# Editing a helical minibinder against a winged helix regulator

How does a small helical protein cover exposed hydrophobic side chains while also satisfying the polar groups around them? This site on a bacterial winged helix family transcriptional regulator poses that problem. Tyrosine, leucine and valine lie among acidic and basic side chains and stretches of open loop backbone, and any polar group that a binder shields from water needs a new partner.

Target sequence: MYLALKGNEKEEEEIIRIGDIEIIPSRYEVWAKGRQVVLTLKEYELLKFLATHPGRVFTREFLLSEIWGYDYYGGTRTVDVHVGRVRSKLDVENPVIRTVRGVGYMLEEV

Starting binder: MPSPSEILRAIYDALRRESPEAAEILKRIAERLRFDGSDESFVRVMMAFLDVLLDLAEKSDEKAEIEERVQEILREWRRARRQ

The predicted pose of the binder on its target:
Amino acid sequence: MYLALKGNEKEEEEIIRIGDIEIIPSRYEVWAKGRQVVLTLKEYELLKFLATHPGRVFTREFLLSEIWGYDYYGGTRTVDVHVGRVRSKLDVENPVIRTVRGVGYMLEEV
Amino acid sequence: MPSPSEILRAIYDALRRESPEAAEILKRIAERLRFDGSDESFVRVMMAFLDVLLDLAEKSDEKAEIEERVQEILREWRRARRQ
Repeated sequence: MYLALKGNEKEEEEIIRIGDIEIIPSRYEVWAKGRQVVLTLKEYELLKFLATHPGRVFTREFLLSEIWGYDYYGGTRTVDVHVGRVRSKLDVENPVIRTVRGVGYMLEEV
Repeated sequence: MPSPSEILRAIYDALRRESPEAAEILKRIAERLRFDGSDESFVRVMMAFLDVLLDLAEKSDEKAEIEERVQEILREWRRARRQ
């Protein structure tokens, strides 16, 4: 309803806010506690995917296929390495990328 | 202020003199991601370049240097674009 009355500009800059981080997809930017965090592309895509599905657990195999593609040969340890790098670069208490042992990873607000 | 295409070309040219292999990697990434000259496309290409360089580096101090150099380019680019 609001859009029909305000005109046709549909693309405002989206900001995904979760815990102490903000993700700005139009610019591939991540901010943590006001500090800009520069991620590699795969780190960024992994973080954004988890942040847009908070509280949902994804297997390593699923994340590997979703972020690296179906034909990636490098194995699921690649996901573990990237999760570690994202955790370290974000350096925040909230949100948490949680290891769900025997299953995979999920991001949640705490 | 240079366009994303002009900056990417300058980076490629500088890399070609120092490391032809890295320059070729950058070129292939730009082709695979279909670089279109936009700000967004430039950022995607540079972030993907960082992915590949970090995967290829063997030593931790080499990785840190690569990360710092690419991050500085991206920070300066973003600062200039916000002006």

All structures and outcomes here are inferred from a computational model, and none is measured. Each round edits the parent sequence, meaning the best design so far, and is judged against it.

In the starting design, binder helix 3 lies across target Y28, T40, L41, K42 and Y44. Helix 4 reaches target R27, Y28, E29, V38 and K89.

## Round 1: R44Y and M47F

With R44Y and M47F, both in helix 3, predicted binding is sharply reduced. In the parent, binder R44 hydrogen-bonds to target Y28 and rests against it. Binder M47 nestles among target Y28, T40, L41 and Y44, with a backbone hydrogen bond to L41. The variant has no reliable placement on the target. Rigid rings may fit poorly where flexible chains did, but neither edit can be blamed alone, and both are dropped.

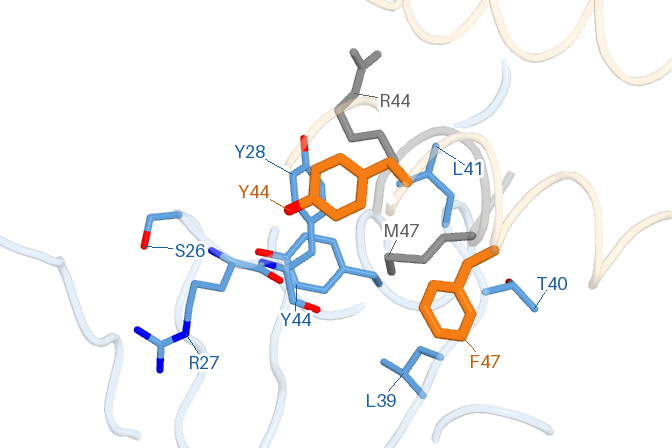
M47F and R44Y are laid onto the parent's pose, with old side chains gray, new ones orange, and target residues including Y28, T40, L41 and Y44 blue. Here and below, any dashes link polar atoms that lie close in one sampled model; some don't hold up in repeat predictions, and the text doesn't count them.

## Round 2: S19D

S19D scores far below the parent sequence. Binder S19 sits in a loop without lasting contact with the target, yet with aspartate the model cannot settle on a complex. The contacts do not explain this, and serine stays.

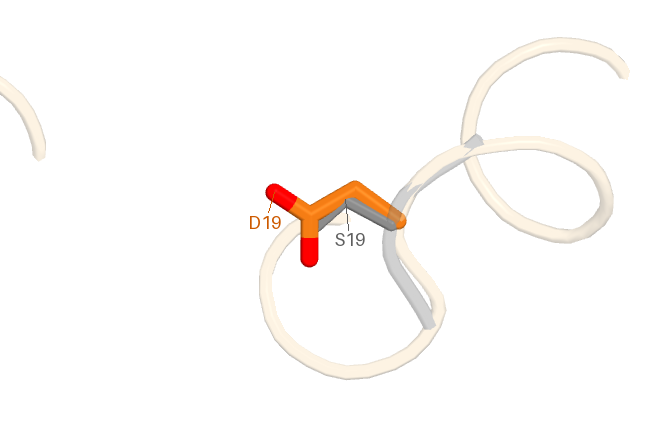
S19D is overlaid on the parent's pose, with no target residue close enough to draw.

## Round 3: M47Y and R78M

Combining M47Y and R78M makes the design much less likely to bind, by the model. Binder R78, in helix 4, forms a salt bridge with target E29 and hydrogen-bonds to the backbone of target R27 and Y28. A methionine side chain can do neither. Tyrosine meanwhile brings a broad ring into the space that binder M47 fills. Either change could explain why no convincing complex emerges, and neither is kept.

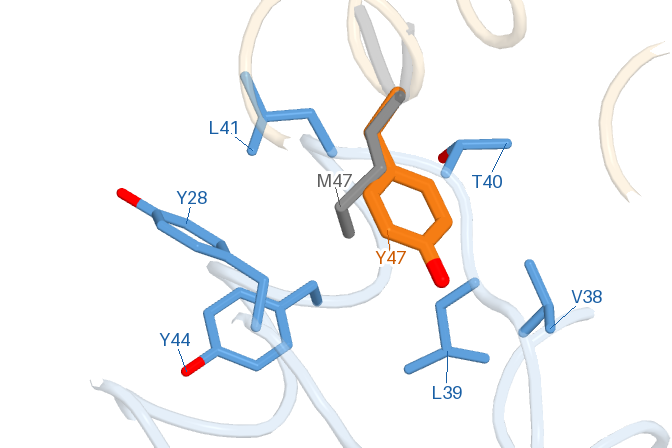
M47Y is laid onto the parent's pose beside target Y28, T40, L41 and Y44.

## Round 4: R78E and R82Y

The R78E and R82Y variant underperforms badly in silico. Both helix 4 arginines form salt bridges with target E29 in the parent. The edits remove both positive charges and introduce a negative one, which plausibly turns attraction into repulsion. The binder's placement becomes uncertain, and the arginines are retained.

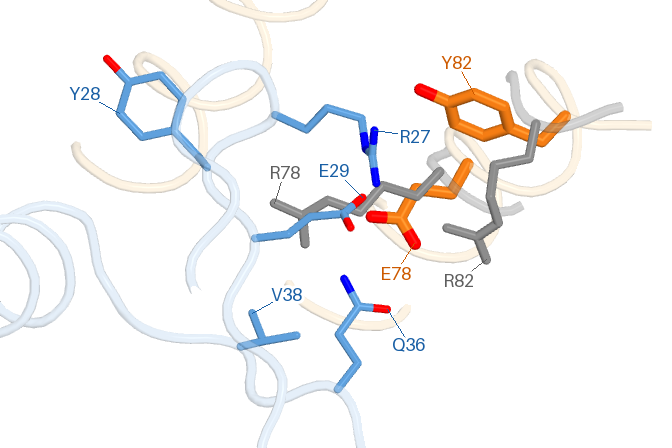
R78E and R82Y are superimposed on the parent's pose near target R27, Y28 and E29.

## Round 5: L50K and L74I

Predicted binding falls steeply with L50K and L74I. Binder L50, in helix 3, leans against target T40, while binder L74, in helix 4, only grazes target V38. Lysine may put a charge where a nonpolar contact fits better, and isoleucine may alter helix packing. The variant yields no dependable complex to separate these ideas, so it is set aside unexplained.

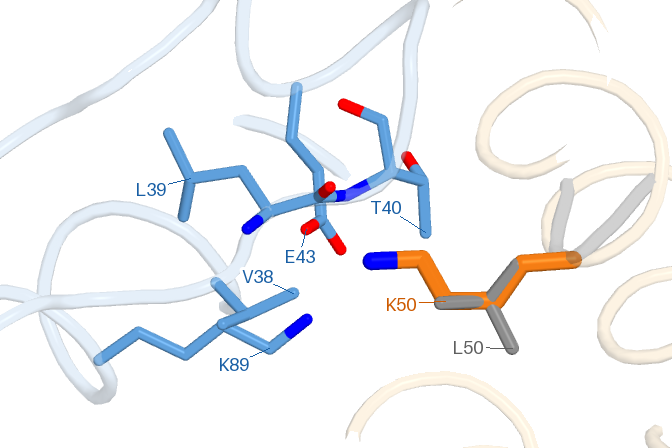
L50K is laid onto the parent's pose near target V38, T40 and E43.

## Round 6: V52A

V52A scores above the parent sequence and is carried forward. Neither valine nor alanine at this helix 3 position keeps contact with the target, and neighboring binder D51 stops packing against target L41. Alanine favors helices more than valine does, so it may steady the binding helix, although the contacts themselves show no gain.

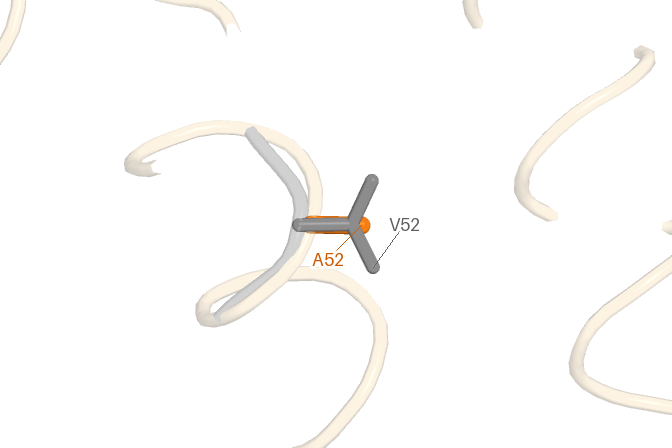
V52A is shown with no target residue within drawing distance.

## Round 7: R44D and D51E

Together, R44D and D51E greatly reduce predicted binding. Binder D51 hydrogen-bonds to target T40 and to the backbone of target L41 and K42, where a helix begins. Aspartate suits the free backbone NH groups at a helix start, and glutamate's extra carbon could spoil that geometry. R44D also shortens the side chain that meets target Y28 and reverses its charge. No trustworthy complex results, and both edits are discarded.

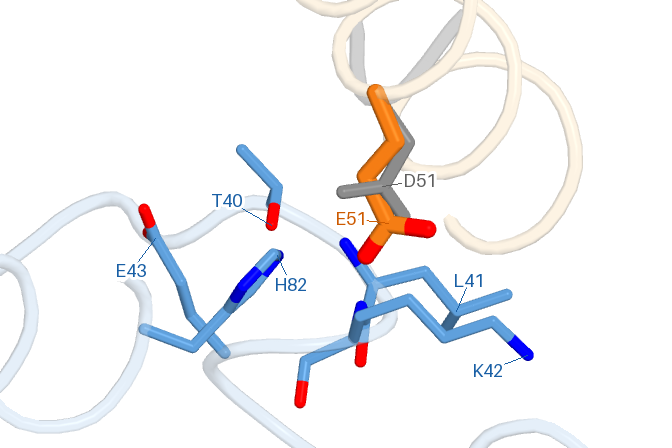
D51E is overlaid on the parent's pose next to target T40, L41 and K42.

## Round 8: A10S and L33H

With A10S and L33H, the design outperforms its parent in silico, and both edits are kept. Binder position 10, in helix 1, makes no sustained target contact before or after. In helix 2, the new H33 just brushes target L41.

Elsewhere, binder R44 gains packing against target L41, and binder R78 against target Q36. R78 loses its hydrogen bond to the target Y28 backbone, and binder R82 its salt bridge with target E29. A small resettling of the interface may account for the gain, which cannot be assigned to either edit.

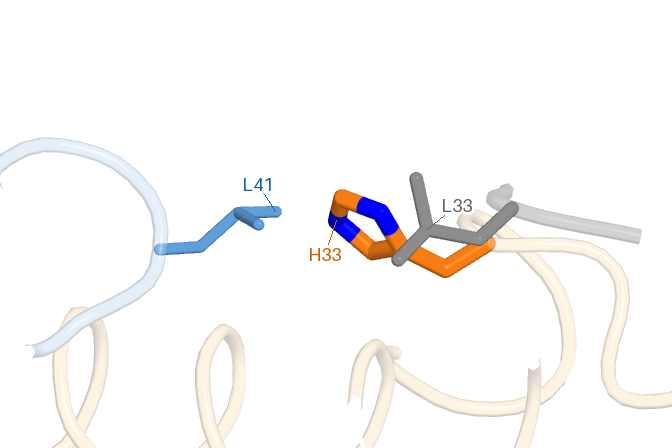
L33H is shown beside target L41.

## Round 9: R44E and E67L

R44E with E67L scores far below the parent sequence. Binder R44 lies against target Y28 and L41. Binder E67, in helix 4, forms a salt bridge with target K89 but also sits near the like-charged target E43. Leucine would remove both the repulsion and the attraction, while glutamate may cover Y28 and L41 less well than arginine. The model cannot place this variant with confidence, and the parent stands.

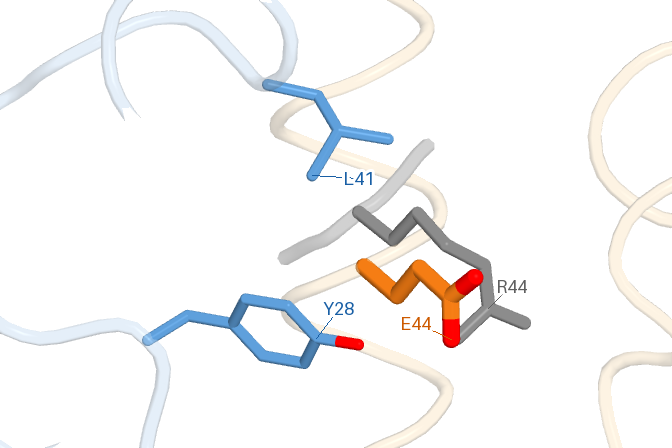
R44E appears with target Y28 and L41.

## Round 10: W77F

W77F improves predicted binding and joins the parent sequence. Neither ring at this helix 4 position steadily touches the target, but adjacent binder R78 regains its hydrogen bond to the target Y28 backbone. The smaller ring may let the helix settle more favorably, an indirect effect.

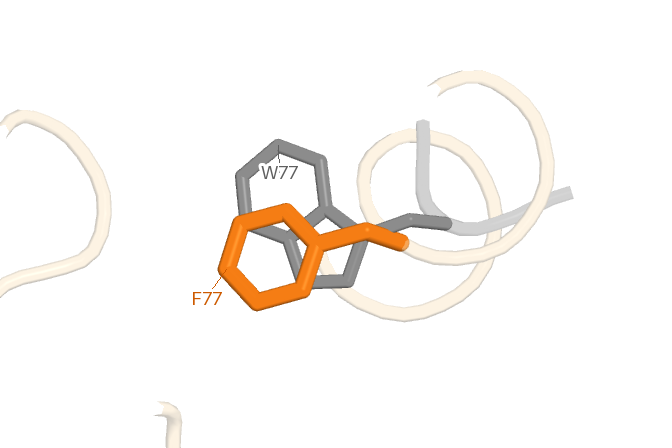
W77F is shown with no target residue near enough to include.

## Round 11: A48V

A48V underperforms in silico, so alanine remains. Both side chains touch target L41 from helix 3. With valine, binder L74 and R75 gain packing against target V38, and R75 also meets target Q36. However, binder R44 leaves target L41, binder E67 loses its salt bridge with target K89, and binder R78 loses its hydrogen bond to the target R27 backbone. Extra bulk at a close contact seems to shift the binder.

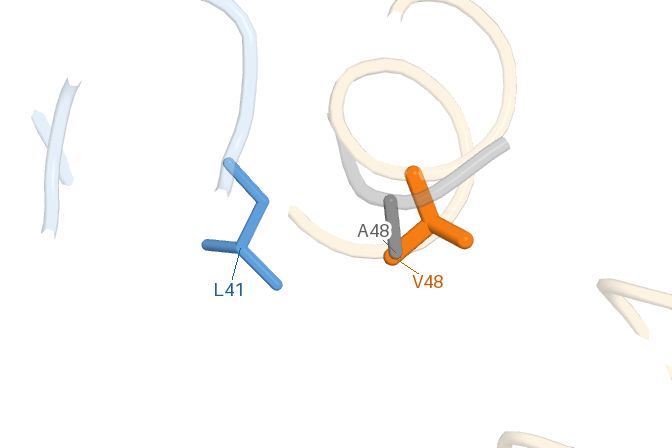
A48V is shown next to target L41.

## Round 12: M47K

By the model, M47K makes binding much less likely, and it is rejected. Lysine is long and flexible like methionine, but would carry a charge into the space among target Y28, T40, L41 and Y44. No well-defined complex is predicted. Taken with the phenylalanine and tyrosine variants, which each included a second edit, this suggests a need for both flexibility and nonpolar character.

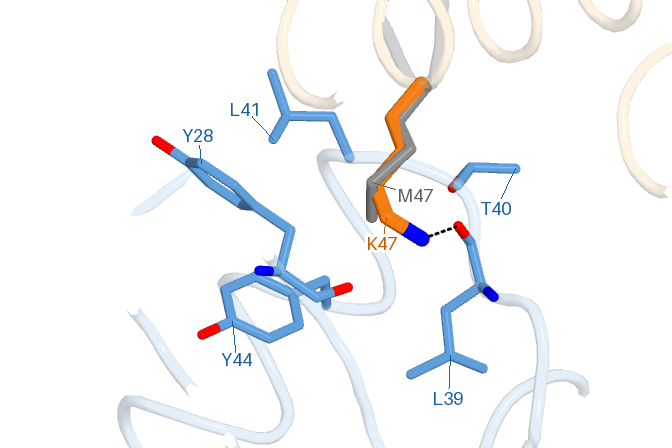
M47K is shown among target Y28, T40, L41 and Y44.

## Round 13: R44Y and D51A

Predicted binding is greatly reduced by R44Y and D51A, and neither is retained. Alanine lacks the carboxylate with which binder D51 engages target T40 and the backbone of L41 and K42. Tyrosine replaces the arginine lying against target Y28 and L41. Lost hydrogen bonds are a plausible reason that the model finds no clear placement, although R44Y may contribute.

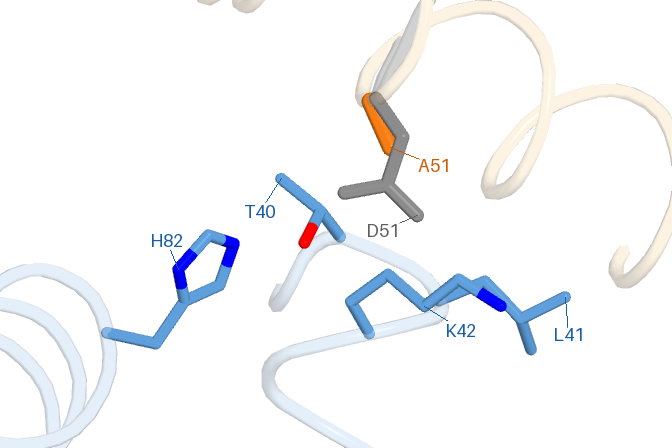
D51A is laid onto the parent's pose beside target T40, L41 and K42.

## Round 14: P20E

P20E leaves predicted binding essentially unchanged, so proline stays. This helix 2 position has no persistent target contact in either form. Binder R75 gains packing against target V38, and binder R78 a hydrogen bond to target Q36. The salt bridges to target E29 and K89 disappear, as does the hydrogen bond to the target R27 backbone. These shifts may roughly cancel.

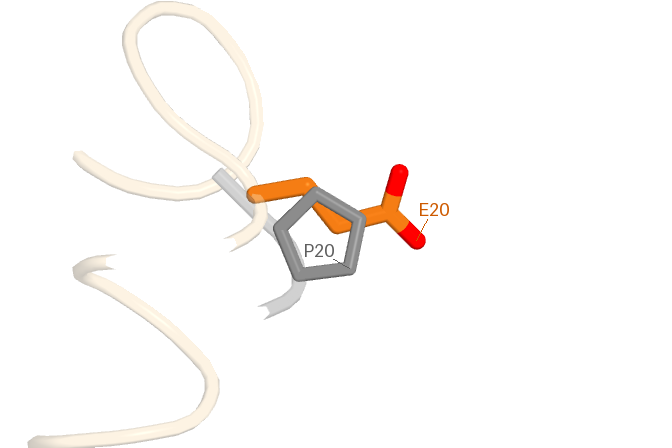
P20E is shown with no target residue in drawing range.

## Round 15: R44F and E67Y

The R44F and E67Y variant scores far below the parent sequence and is dropped. Binder F44 still covers target Y28 and L41, and binder Y67 replaces the salt bridge to target K89 with a hydrogen bond. Binder L54 and R75 gain contacts with target R85 and V38, respectively. Yet binder A48 parts from target L41, and binder R78 loses its bonds to target E29 and the R27 backbone. Keeping the same partners at the edited positions apparently does not preserve the overall fit.

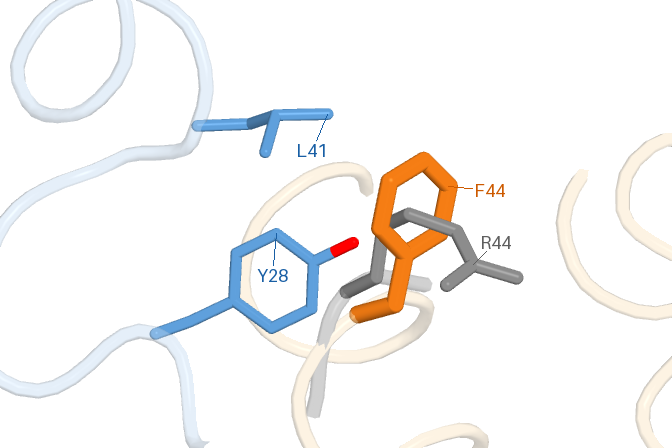
R44F is shown with target Y28 and L41.

## Round 16: A14S and E40R

With A14S and E40R, predicted binding is improved, and both are carried forward. Binder position 14, in helix 1, has no regular target contact. In helix 3, binder E40 only rested against target Y28. R40 keeps that contact, lies along target S26, and hydrogen-bonds to Y28 and to the backbone of target P25 and S26. Arginine can donate hydrogen bonds to backbone carbonyls, which glutamate cannot, although its contribution is not isolated from A14S.

Elsewhere, binder R44 hydrogen-bonds to target Y28 again, and binder L54 and R75 meet target R85 and V38, respectively. The salt bridges to target E29 and K89 and the hydrogen bond to the target R27 backbone are lost.

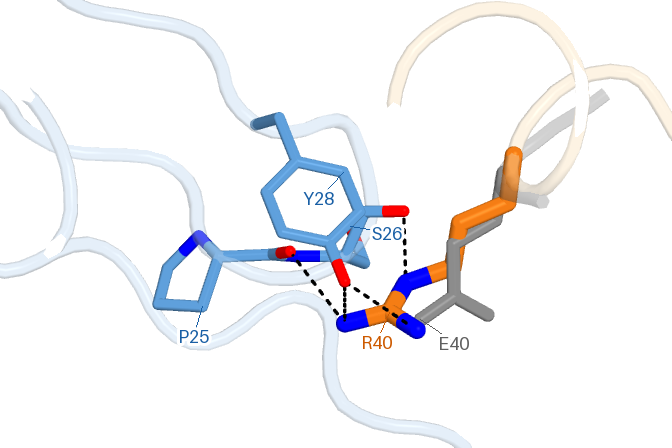
E40R is shown alongside target P25, S26 and Y28.

## Round 17: L54K

L54K underperforms by a wide margin in silico and is not adopted. Binder L54, in helix 3, packs against target R85, whereas lysine merely skims target T40. Repulsion from R85 may displace the helix. Consistent with this, binder R40 loses its hydrogen bond to the target S26 backbone, binder R44 leaves target L41, and binder M47 leaves target T40.

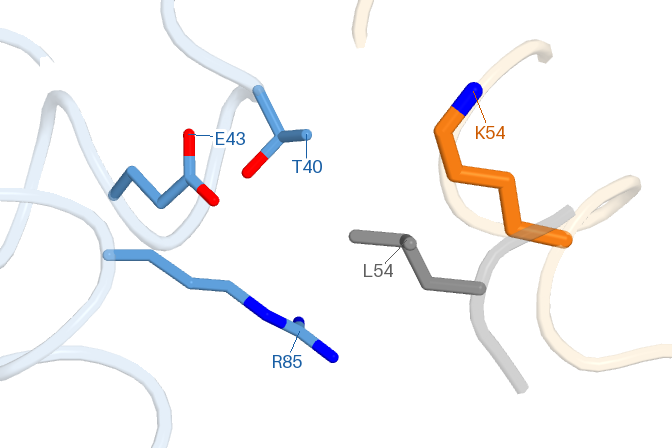
L54K is shown near target T40, E43 and R85.

## The resulting design

The best design is the one from round 16, carrying A10S, A14S, L33H, E40R, V52A and W77F. It scores far above the starting binder, and its interface is predicted with confidence.

Final binder: MPSPSEILRSIYDSLRRESPEAAEILKRIAERHRFDGSDRSFVRVMMAFLDALLDLAEKSDEKAEIEERVQEILREFRRARRQ

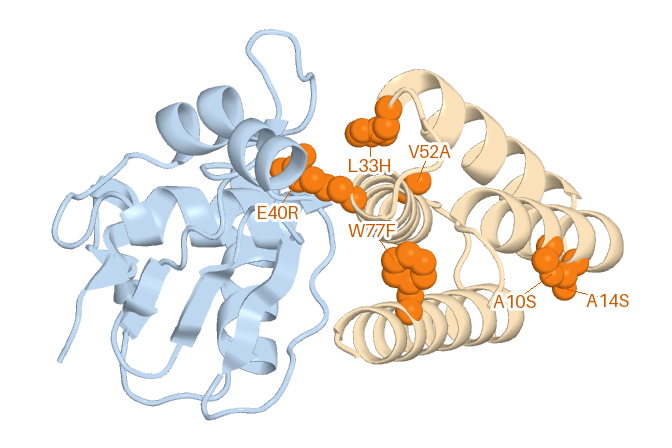
The whole final complex shows the target in pale blue and the binder in pale orange, with side chains that differ from the start as orange spheres.

## What this target wants from a binder

The predictions favor a helix 3 with a nonpolar center and hydrogen bonding on either side. At the center, they favor flexible methionine at binder position 47, small alanine at 48 against target L41, and leucines at 50 and 54 against target T40 and R85. On one side, arginines at binder positions 40 and 44 engage target Y28, with R40 also reaching the nearby loop backbone. On the other, binder D51 meets the start of a target helix. The preferences at 40, 44, 50 and 51 rest on paired edits and are less certain.

On helix 4, the predictions favor keeping binder R78, also tested only in pairs, as a hydrogen-bond donor to target Q36 and the Y28 backbone. Binder Q71 and R75 cover target V38, and binder R82 rests on target W31. The starting salt bridges appear dispensable in this arrangement, and smaller side chains at binder positions 52 and 77 are favored without touching the target.

The predictions argue against lysine at binder positions 47 and 54 and valine at 48. They also disfavor every tested combination that puts a ring at 47, puts a ring or an acid at 44, or replaces binder D51 or R78.